# Side-chain swaps in a minibinder against ribosomal protein uL24

A histidine sits in a loop of the target, just ahead of a short helical stretch bearing a serine and an asparagine, on a surface rich in lysine and arginine. The target is cyanobacterial uL24, a protein of the large ribosomal subunit, and the binder is a helical miniprotein of 65 residues.

Target sequence: MAGRKSSTPTRHKMHVKTGDTVQVISGRDKGKVGEVIKTLPKSSKVVVKDVNIRTKHVKPQQEGESGQIQTFEAPIHSSNVMHYSEKEKVASRIGYQLTEDGRKVRVLKKTGEVID

Starting binder: ESREDIIDRIRDKYEALRNLIQELRQAIRDFRAGDEYARYEIGWAIEDIGYTIESIRELYAKLAQ

A model of the two together, with the target as the first chain:
């Protein structure tokens, strides 16, 4: 009771970390596999290399010049990605298991692969 | 995929949907305040909302199986 007052804990902890390999499982880039470049825990979003590339025109700062085209990997919600095993070529949810020394490590549920 | 896993994915999708709605509202406010580039963000948010709703429907269909 004392340390878990909230019945619906805030999801500030991400199961996806920078450097993880993920597959996009929903959204406009469904099917793509990429490496997580960074995480945005406050919004539960991730930036994945070469995924969700967005383009917009930026007005010129000075008169007489054409605007710029900006392209960038826009963040996607972490619900759009799942960890990906390159060895088994499958996307998988993660679980946790204790090592012999008592540490919790992330494992892929479908393959049993330890990813920590 | 377990039913518990599917239920967790549904929860994550509703969180995503709530965030997208707030992003859409903010983009509309920005557009009305004179930021013409916010029209891109409006379109992107609407598209992403559509994908998220379809994902929720698919997940509920899996629970029904």
């Amino acid at each position: 009771m004392a340390g878990r007052k909230s019945s619906t804990p805030t999801r500030h902890k991400m199961h996806v970390k920078t450097g993880d390999t993920v597959q996009v499982i929903s959204g406009r880039d469904k099917g793509k596999v990429g490496e997580v470049i960074k995480t945005l825990p406050k919004s539960s979003k991730v930036v994945v290399k070469d995924v969700n590339i967005r383009t917009k025109h930026v007005k010129p700062q000075q008169e007489g010049e054409s605007g710029q085209i900006q392209t960038f990997e826009a963040p996607i919600h972490s619900s759009n990605v799942m960890h990906y095993s390159e060895k088994e070529k499958v996307a998988s949810r993660i679980g946790y298991q204790l090592t012999e020394d008592g540490r919790k490590v992330r494992v892929l549920k479908k393959t049993g692969e330890v990813i920590d | 995929e377990s039913r518990e896993d599917i239920i967790d994915r549904i929860r994550d999708k509703y969180e995503a949907l709530r965030n997208l709605i707030q992003e859409l509202r903010q983009a509309i406010r920005d557009f009305r305040a004179g930021d013409e580039y916010a029209r891109y963000e409006i379109g992107w948010a609407i598209e992403d909302i559509g994908y998220t709703i379809e994902s929720i429907r698919e997940l509920y269909a899996k629970l029904a199986q």

All complexes here are models, and every binding outcome is a prediction drawn from them, with nothing measured. Each mutant carries swaps in the binder and is compared with the template, the best design so far.

## 1. Y37E/W44Y

Y37E/W44Y scores about level with the starting design, which remains the template. On the binder's second helix, Tyr37 lies along the target's His57, Val58 and Lys59, whereas Glu37 only grazes His57. Trp44 rests against the target's Arg54, Lys56 and Phe72, and the smaller Tyr44 keeps just Arg54. Binder Tyr40 also loses its hydrogen bond to His57. These peripheral contacts appear to be dispensable.

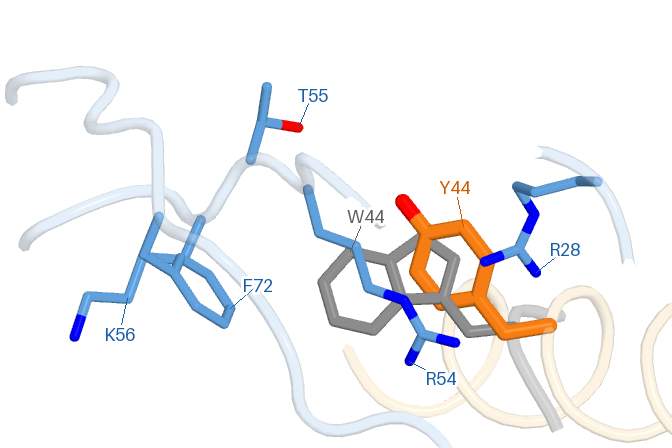
W44Y near target Arg54, Lys56 and Phe72, with the old side chain gray, the new one orange and the target's residues blue. Each close-up shows one of several predicted models, with close polar atoms joined by dashes; the text follows the consensus of the predictions, so the two can differ.

## 2. Y40E/W44E

Y40E/W44E is predicted to bind more weakly and is dropped. Tyr40 contacts the target's Lys56 and hydrogen-bonds to His57, while Glu40 finds no lasting partner. Glu44 forms a salt bridge with target Arg54 but gives up the tryptophan's reach to Lys56 and Phe72. Charge pairing on an exposed surface may be poor compensation for removing both aromatic rings.

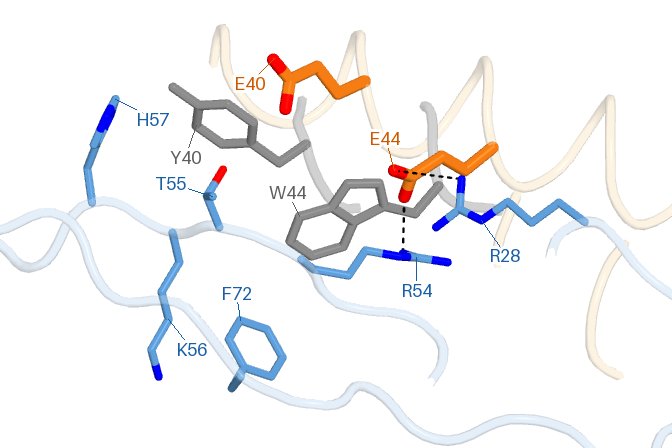
W44E and Y40E beside target Arg54, Lys56, His57 and Phe72.

## 3. E23Y/Y37I

With E23Y/Y37I the modelled interface deteriorates sharply, and the template stands. The mutant cannot be placed reliably on the target, so its contacts are unknown. The swaps remove the first-helix carboxylate that pairs with target Lys45 and the ring lying along His57 to Lys59. Since Y37E was tolerated in mutant 1, suspicion leans toward position 23, though isoleucine at 37 could also be responsible.

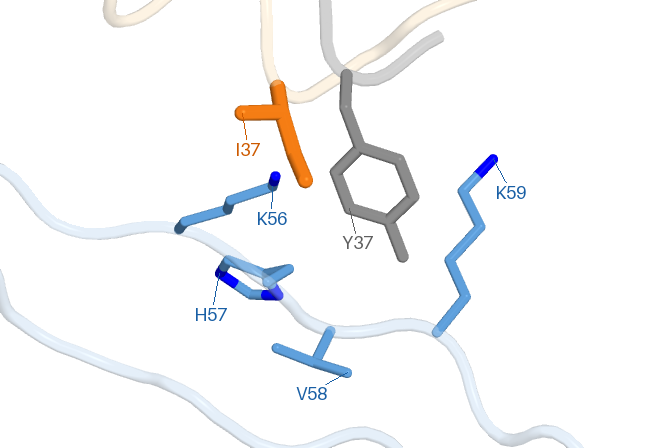
Y37I facing the target stretch from Lys56 to Lys59.

## 4. N19Q/D30N/S55A

The calculation favors N19Q/D30N/S55A, which becomes the template. On the first helix, Asn19 only brushes the target's Ser43 and His77. Gln19, longer by a methylene, settles against Ser43 and hydrogen-bonds to its backbone. Position 30 stays out of contact, and position 55 still skims target Ser26.

Elsewhere, binder Glu58 gains a salt bridge to target Lys30, and Tyr37 shifts its packing to target Lys56. The glutamine's reach is a plausible source of the gain, but no swap is isolated.

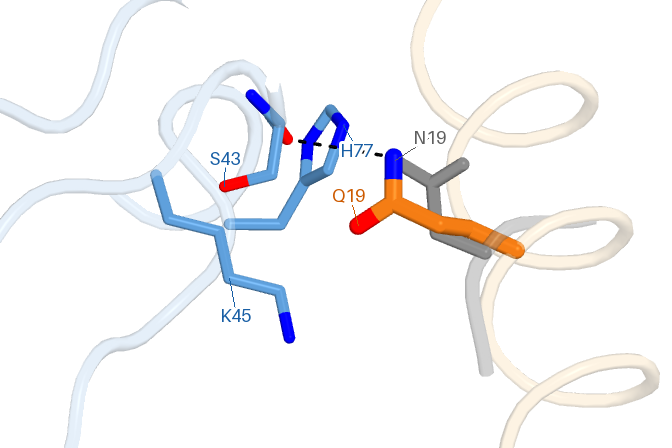
N19Q among target Ser43, Lys45 and His77.

## 5. D5E/R9K

D5E/R9K scores below the new template and is set aside. Near the start of the first helix, Asp5 forms salt bridges with the target's Arg93 and Lys109. Glu5 still touches Arg93 but makes neither bridge, so keeping the charge does not preserve the pairing. Arg9 lies against Arg93 despite their like charges, whereas Lys9 merely grazes target Met82. Lost geometry at either position could explain the decline.

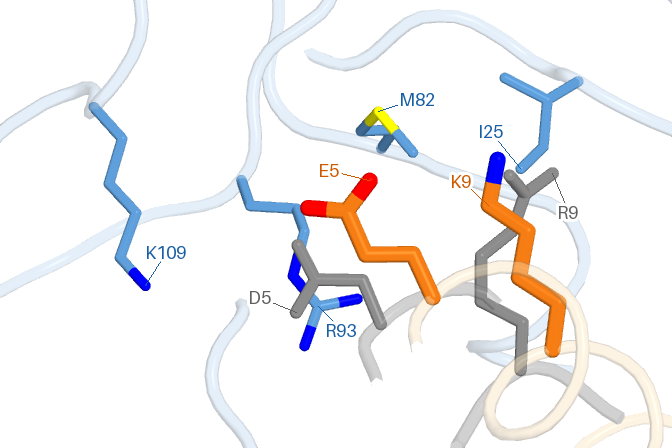
R9K and D5E near target Met82, Arg93 and Lys109.

## 6. D8N/R9I/A16Y

Predicted binding is weaker for D8N/R9I/A16Y, so the template is unchanged. Asn8 loses the aspartate's faint contact with target Arg93, and Ile9 hardly reaches that residue. Tyr16 sits against target His77, as alanine does, and its ring finds no additional partner. Binder Asp5 also loses its bridge to target Lys109. Removing the like charge at position 9 evidently does not offset the other changes.

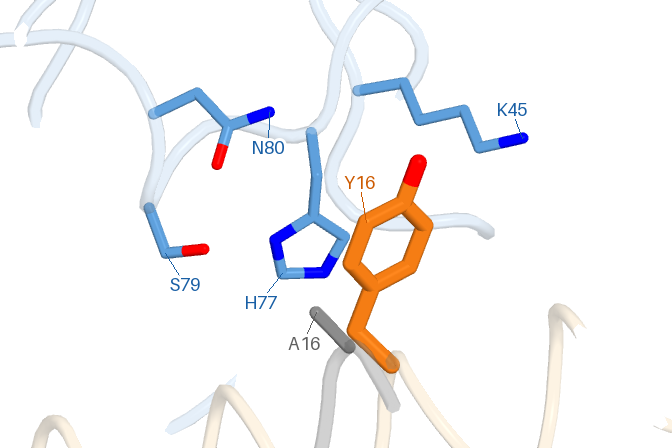
A16Y beside target His77, Ser79 and Asn80.

## 7. R9V/Y37Q/W44D

R9V/Y37Q/W44D is strongly disfavored by the calculation and is discarded. Val9 retains only a trace of the contact with target Arg93, and Gln37 skims Lys56 and His57 where tyrosine leaned on Lys56. Asp44 pairs with target Arg54, and binder Glu47 with Arg28, but the bridges from binder Asp5 to Lys109 and Glu36 to Lys59 disappear. As in mutant 2, an acid at 44 gains a salt bridge within a design that fares worse.

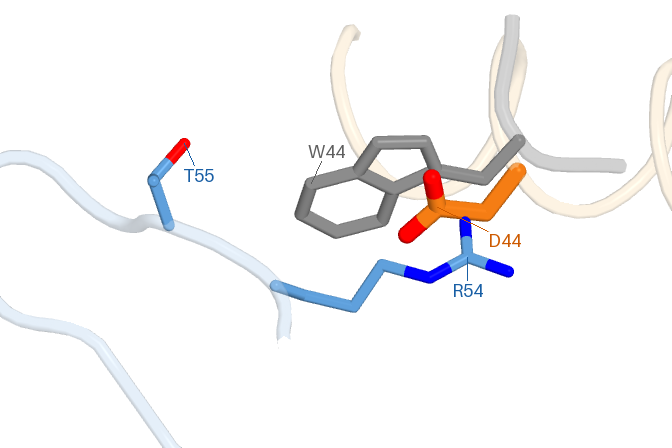
W44D next to target Arg54 and Thr55.

## 8. K13L/E23Q

K13L/E23Q scores far below the template and is not kept. Lys13, in the middle of the first helix, hydrogen-bonds to the target's Ser26, Ser79 and Asn80, including the backbone of Ser79. Leu13 still touches Ser79 but has no donor for this polar cluster. Gln23 reduces the salt bridge with target Lys45 to a hydrogen bond, and binder Gln19 loses its bond to Ser43. The missing lysine network is probably the largest cost.

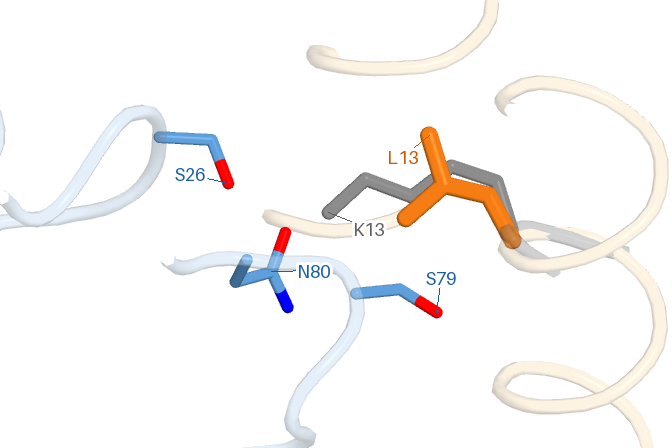
K13L amid target Ser26, Ser79 and Asn80.

## 9. K13L/A16D/E47Q

For K13L/A16D/E47Q, predicted binding is much weaker, and the template holds. No dependable arrangement of the complex emerges. Besides removing the lysine again, the swaps put a charge where Ala16 meets target His77 and neutralize Glu47, which lies at the edge of target Arg28. The shared K13L suggests a common cause with mutant 8, although Asp16 may add its own penalty.

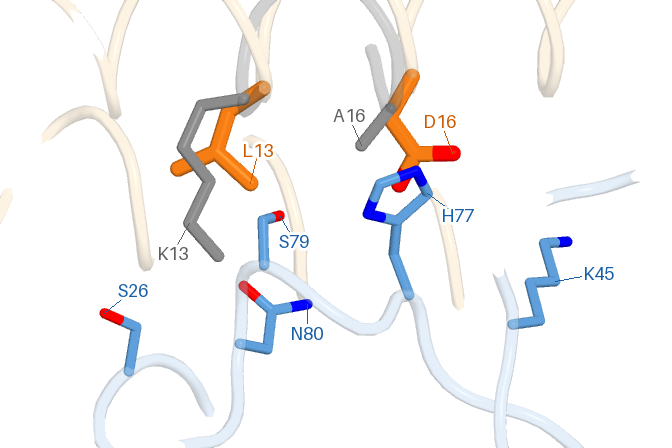
K13L and A16D near target Ser26, His77, Ser79 and Asn80.

## 10. K13R/E47W/Y51R

The modelled interface deteriorates severely with K13R/E47W/Y51R, which is rejected. Its placement is too uncertain to read contacts from. Arginine keeps the charge at 13, but its broad guanidinium may not fit where the lysine's amine does. On the second helix, Tyr51 normally covers the target's Gly27 and Arg28. Replacing it with arginine while removing the acid at 47 could make that basic loop repel the binder.

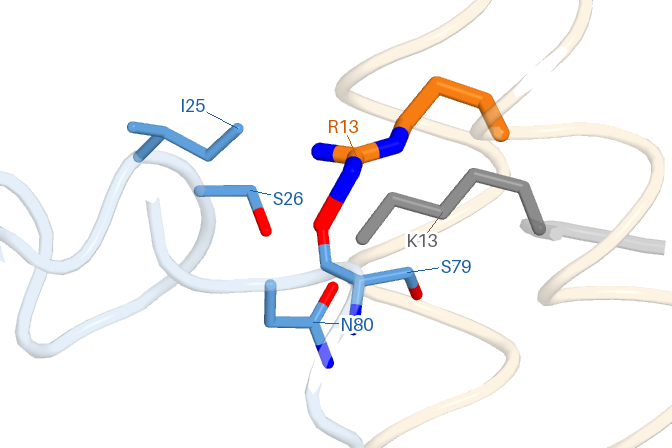
K13R beside target Ile25, Ser26, Ser79 and Asn80.

## 11. D5Q/Y51I

D5Q/Y51I is predicted to bind far more weakly, and neither swap is retained. Gln5 stays against target Arg93 but, being neutral, loses the bridges to it and to Lys109. Ile51 reaches target Gly27 but not Arg28, whose long side chain suits a flat ring. Binder Glu47 picks up a bridge to Arg28, while Arg9 leaves Arg93 and Glu58 leaves Lys30. Both helices give up contacts, which may account for the size of the drop.

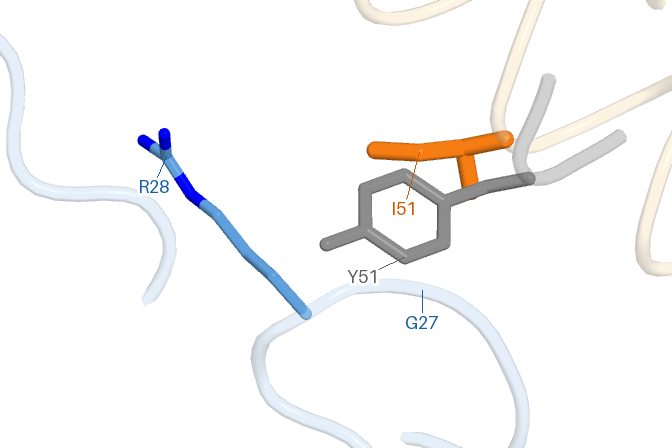
Y51I over target Gly27 and Arg28.

## 12. E1W/A16W

The calculation heavily disfavors E1W/A16W, leaving the template in place. The model gives no trustworthy binding position. Glu1, at the binder's tip, has only glancing contact with the target's Met82 and Arg93, whereas Ala16 sits directly against His77. Crowding by tryptophan at 16 is the likelier explanation, and it fits the poorer results of the mutants carrying tyrosine or aspartate there.

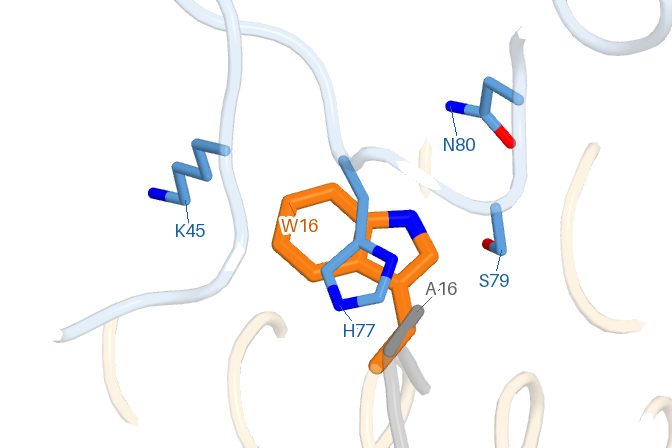
A16W near target Lys45, His77, Ser79 and Asn80.

## 13. Q19I/E47D/E58S

Q19I/E47D/E58S scores below the template and goes no further. Ile19 cannot make the glutamine's hydrogen bond to the backbone of target Ser43, and only brushes Ser43 and His77. The shorter Asp47 falls out of reach of target Arg28, and Ser58 loses the bridge to Lys30. Binder Glu36 also parts from target Lys59. The result is consistent with a loss of polar contacts gained in mutant 4.

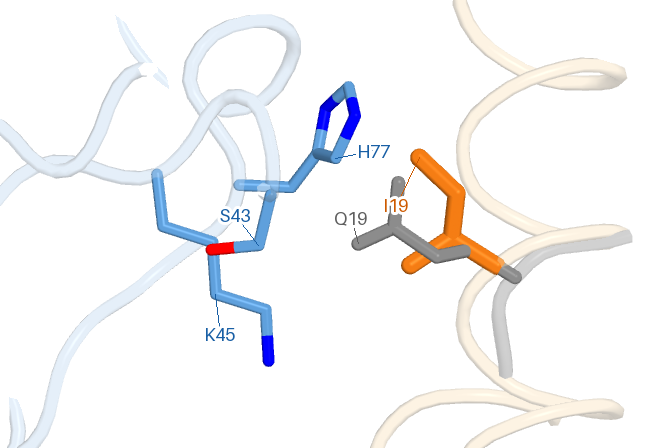
Q19I among target Ser43, Lys45 and His77.

## 14. I6L/E15D/Y40K

I6L/E15D/Y40K is predicted to bind more tightly and takes over as the template. Glu15 has no stable partner in the previous template, but the shorter Asp15 hydrogen-bonds to target His77, next to where binder Ala16 touches it. Position 6 makes no lasting contact with either side chain. Lys40 gives up the tyrosine's bond to target His57, and binder Glu36 loses Lys59. Asp15 is the most visible candidate for the gain, and the contacts at His57 and Lys59 again look expendable.

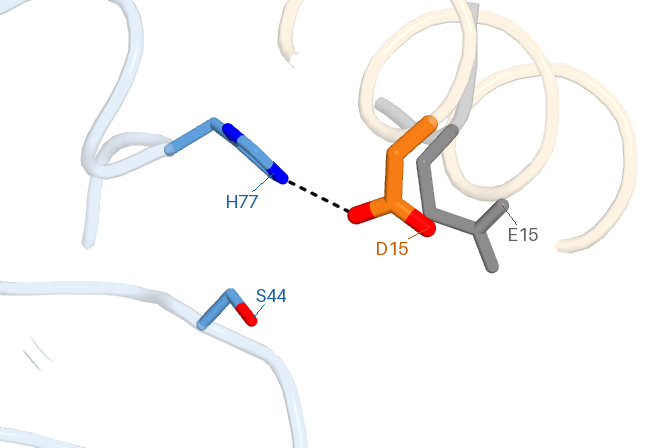
E15D near target Ser44 and His77.

## 15. Q19E/Y37W/Y51F

Predicted binding weakens with Q19E/Y37W/Y51F, so mutant 14 remains the template. Glu19 lacks the amide donor needed to bond to the backbone carbonyl of target Ser43, and binder Asp15 loses its bond to His77. Trp37 spreads over the target's Thr55, Lys56 and His57, and Phe51 keeps the tyrosine's contacts with Gly27 and Arg28. Extra surface at 37 apparently cannot repay the lost hydrogen bonds.

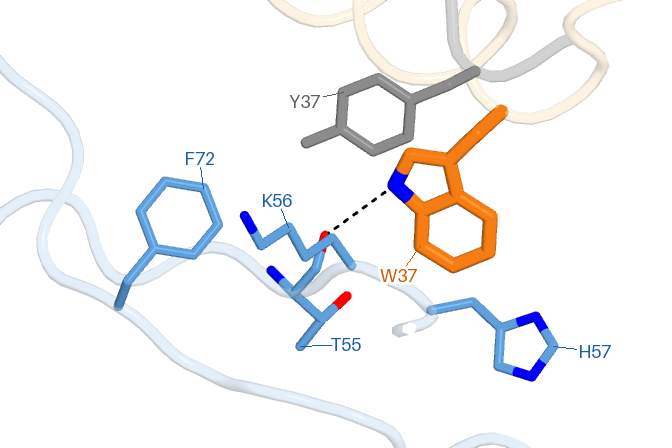
Y37W along target Thr55, Lys56 and His57.

## 16. D8E/D48W

The modelled interface improves with D8E/D48W, and both swaps are carried forward. In the template, Asp8 forms a salt bridge with target Arg93, and Glu8 preserves it. Asp48, on the second helix, scarcely meets target Arg54, whereas Trp48 nestles against the target's Gly27, Asn52 and Ile76. A glycine leaves room for a large ring and an isoleucine offers a nonpolar surface, so this packing probably drives the gain, although the swaps are not tested separately.

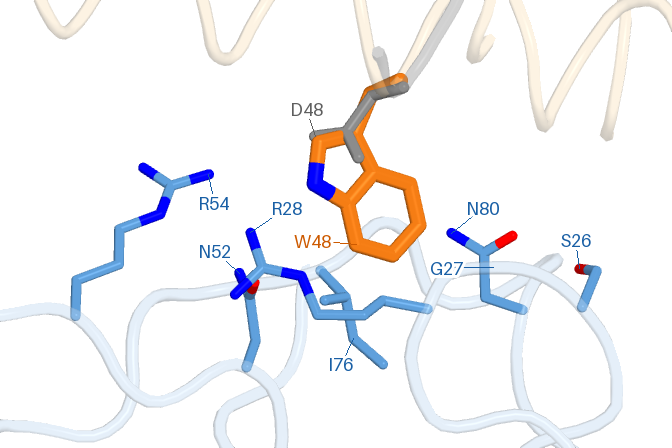
D48W among target Gly27, Asn52, Arg54 and Ile76.

## The resulting design

Mutant 16 is the best design overall. It carries I6L/D8E/E15D/N19Q/D30N/Y40K/D48W/S55A, has a confidently modelled interface, and is predicted to bind far more tightly than the starting binder.

Final binder: ESREDLIERIRDKYDALRQLIQELRQAIRNFRAGDEYARKEIGWAIEWIGYTIEAIRELYAKLAQ

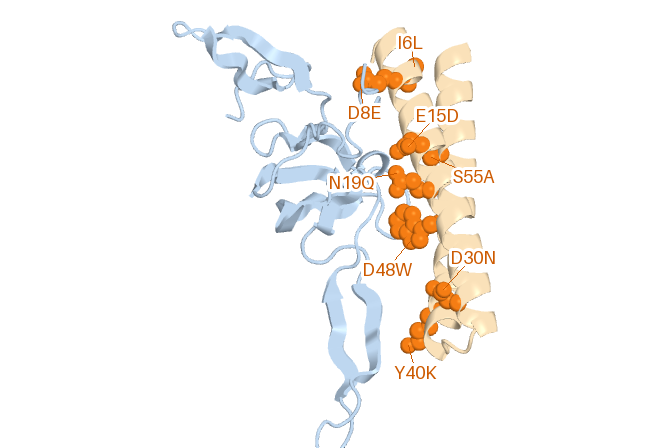
The whole final complex, with the target pale blue, the binder pale orange and the side chains that differ from the start as orange spheres.

## What the target wants

Because every mutant combines swaps, preferences at single positions are inferences. On the binder's first helix, the predictions favor precisely placed polar groups. Lys13 bonds into the target's Ser26, Ser79 and Asn80, Asp15 and a small Ala16 meet His77, and Gln19 reaches the backbone of Ser43. Acids flank this center, with binder Asp5 paired to target Lys109, Glu8 to Arg93 and Glu23 to Lys45.

On the second helix, the predictions favor aromatic rings. Trp48 lies against the target's Gly27, Asn52 and Ile76, Tyr51 covers Gly27 and Arg28, and Trp44 rests on Arg54, where tyrosine also seems acceptable. Binder Glu47 adds a salt bridge to target Arg28. The contacts of binder positions 36, 37 and 40 appear to matter less.

The calculation disfavors mutants that replace Lys13, Asp5, Arg9, Gln19 or Glu23, put bulk or charge at 16, remove the ring at 51, or exchange the ring at 44 for an acid. Although the target's surface is basic, the predictions favor side chains of fitting length and shape over simply adding negative charge.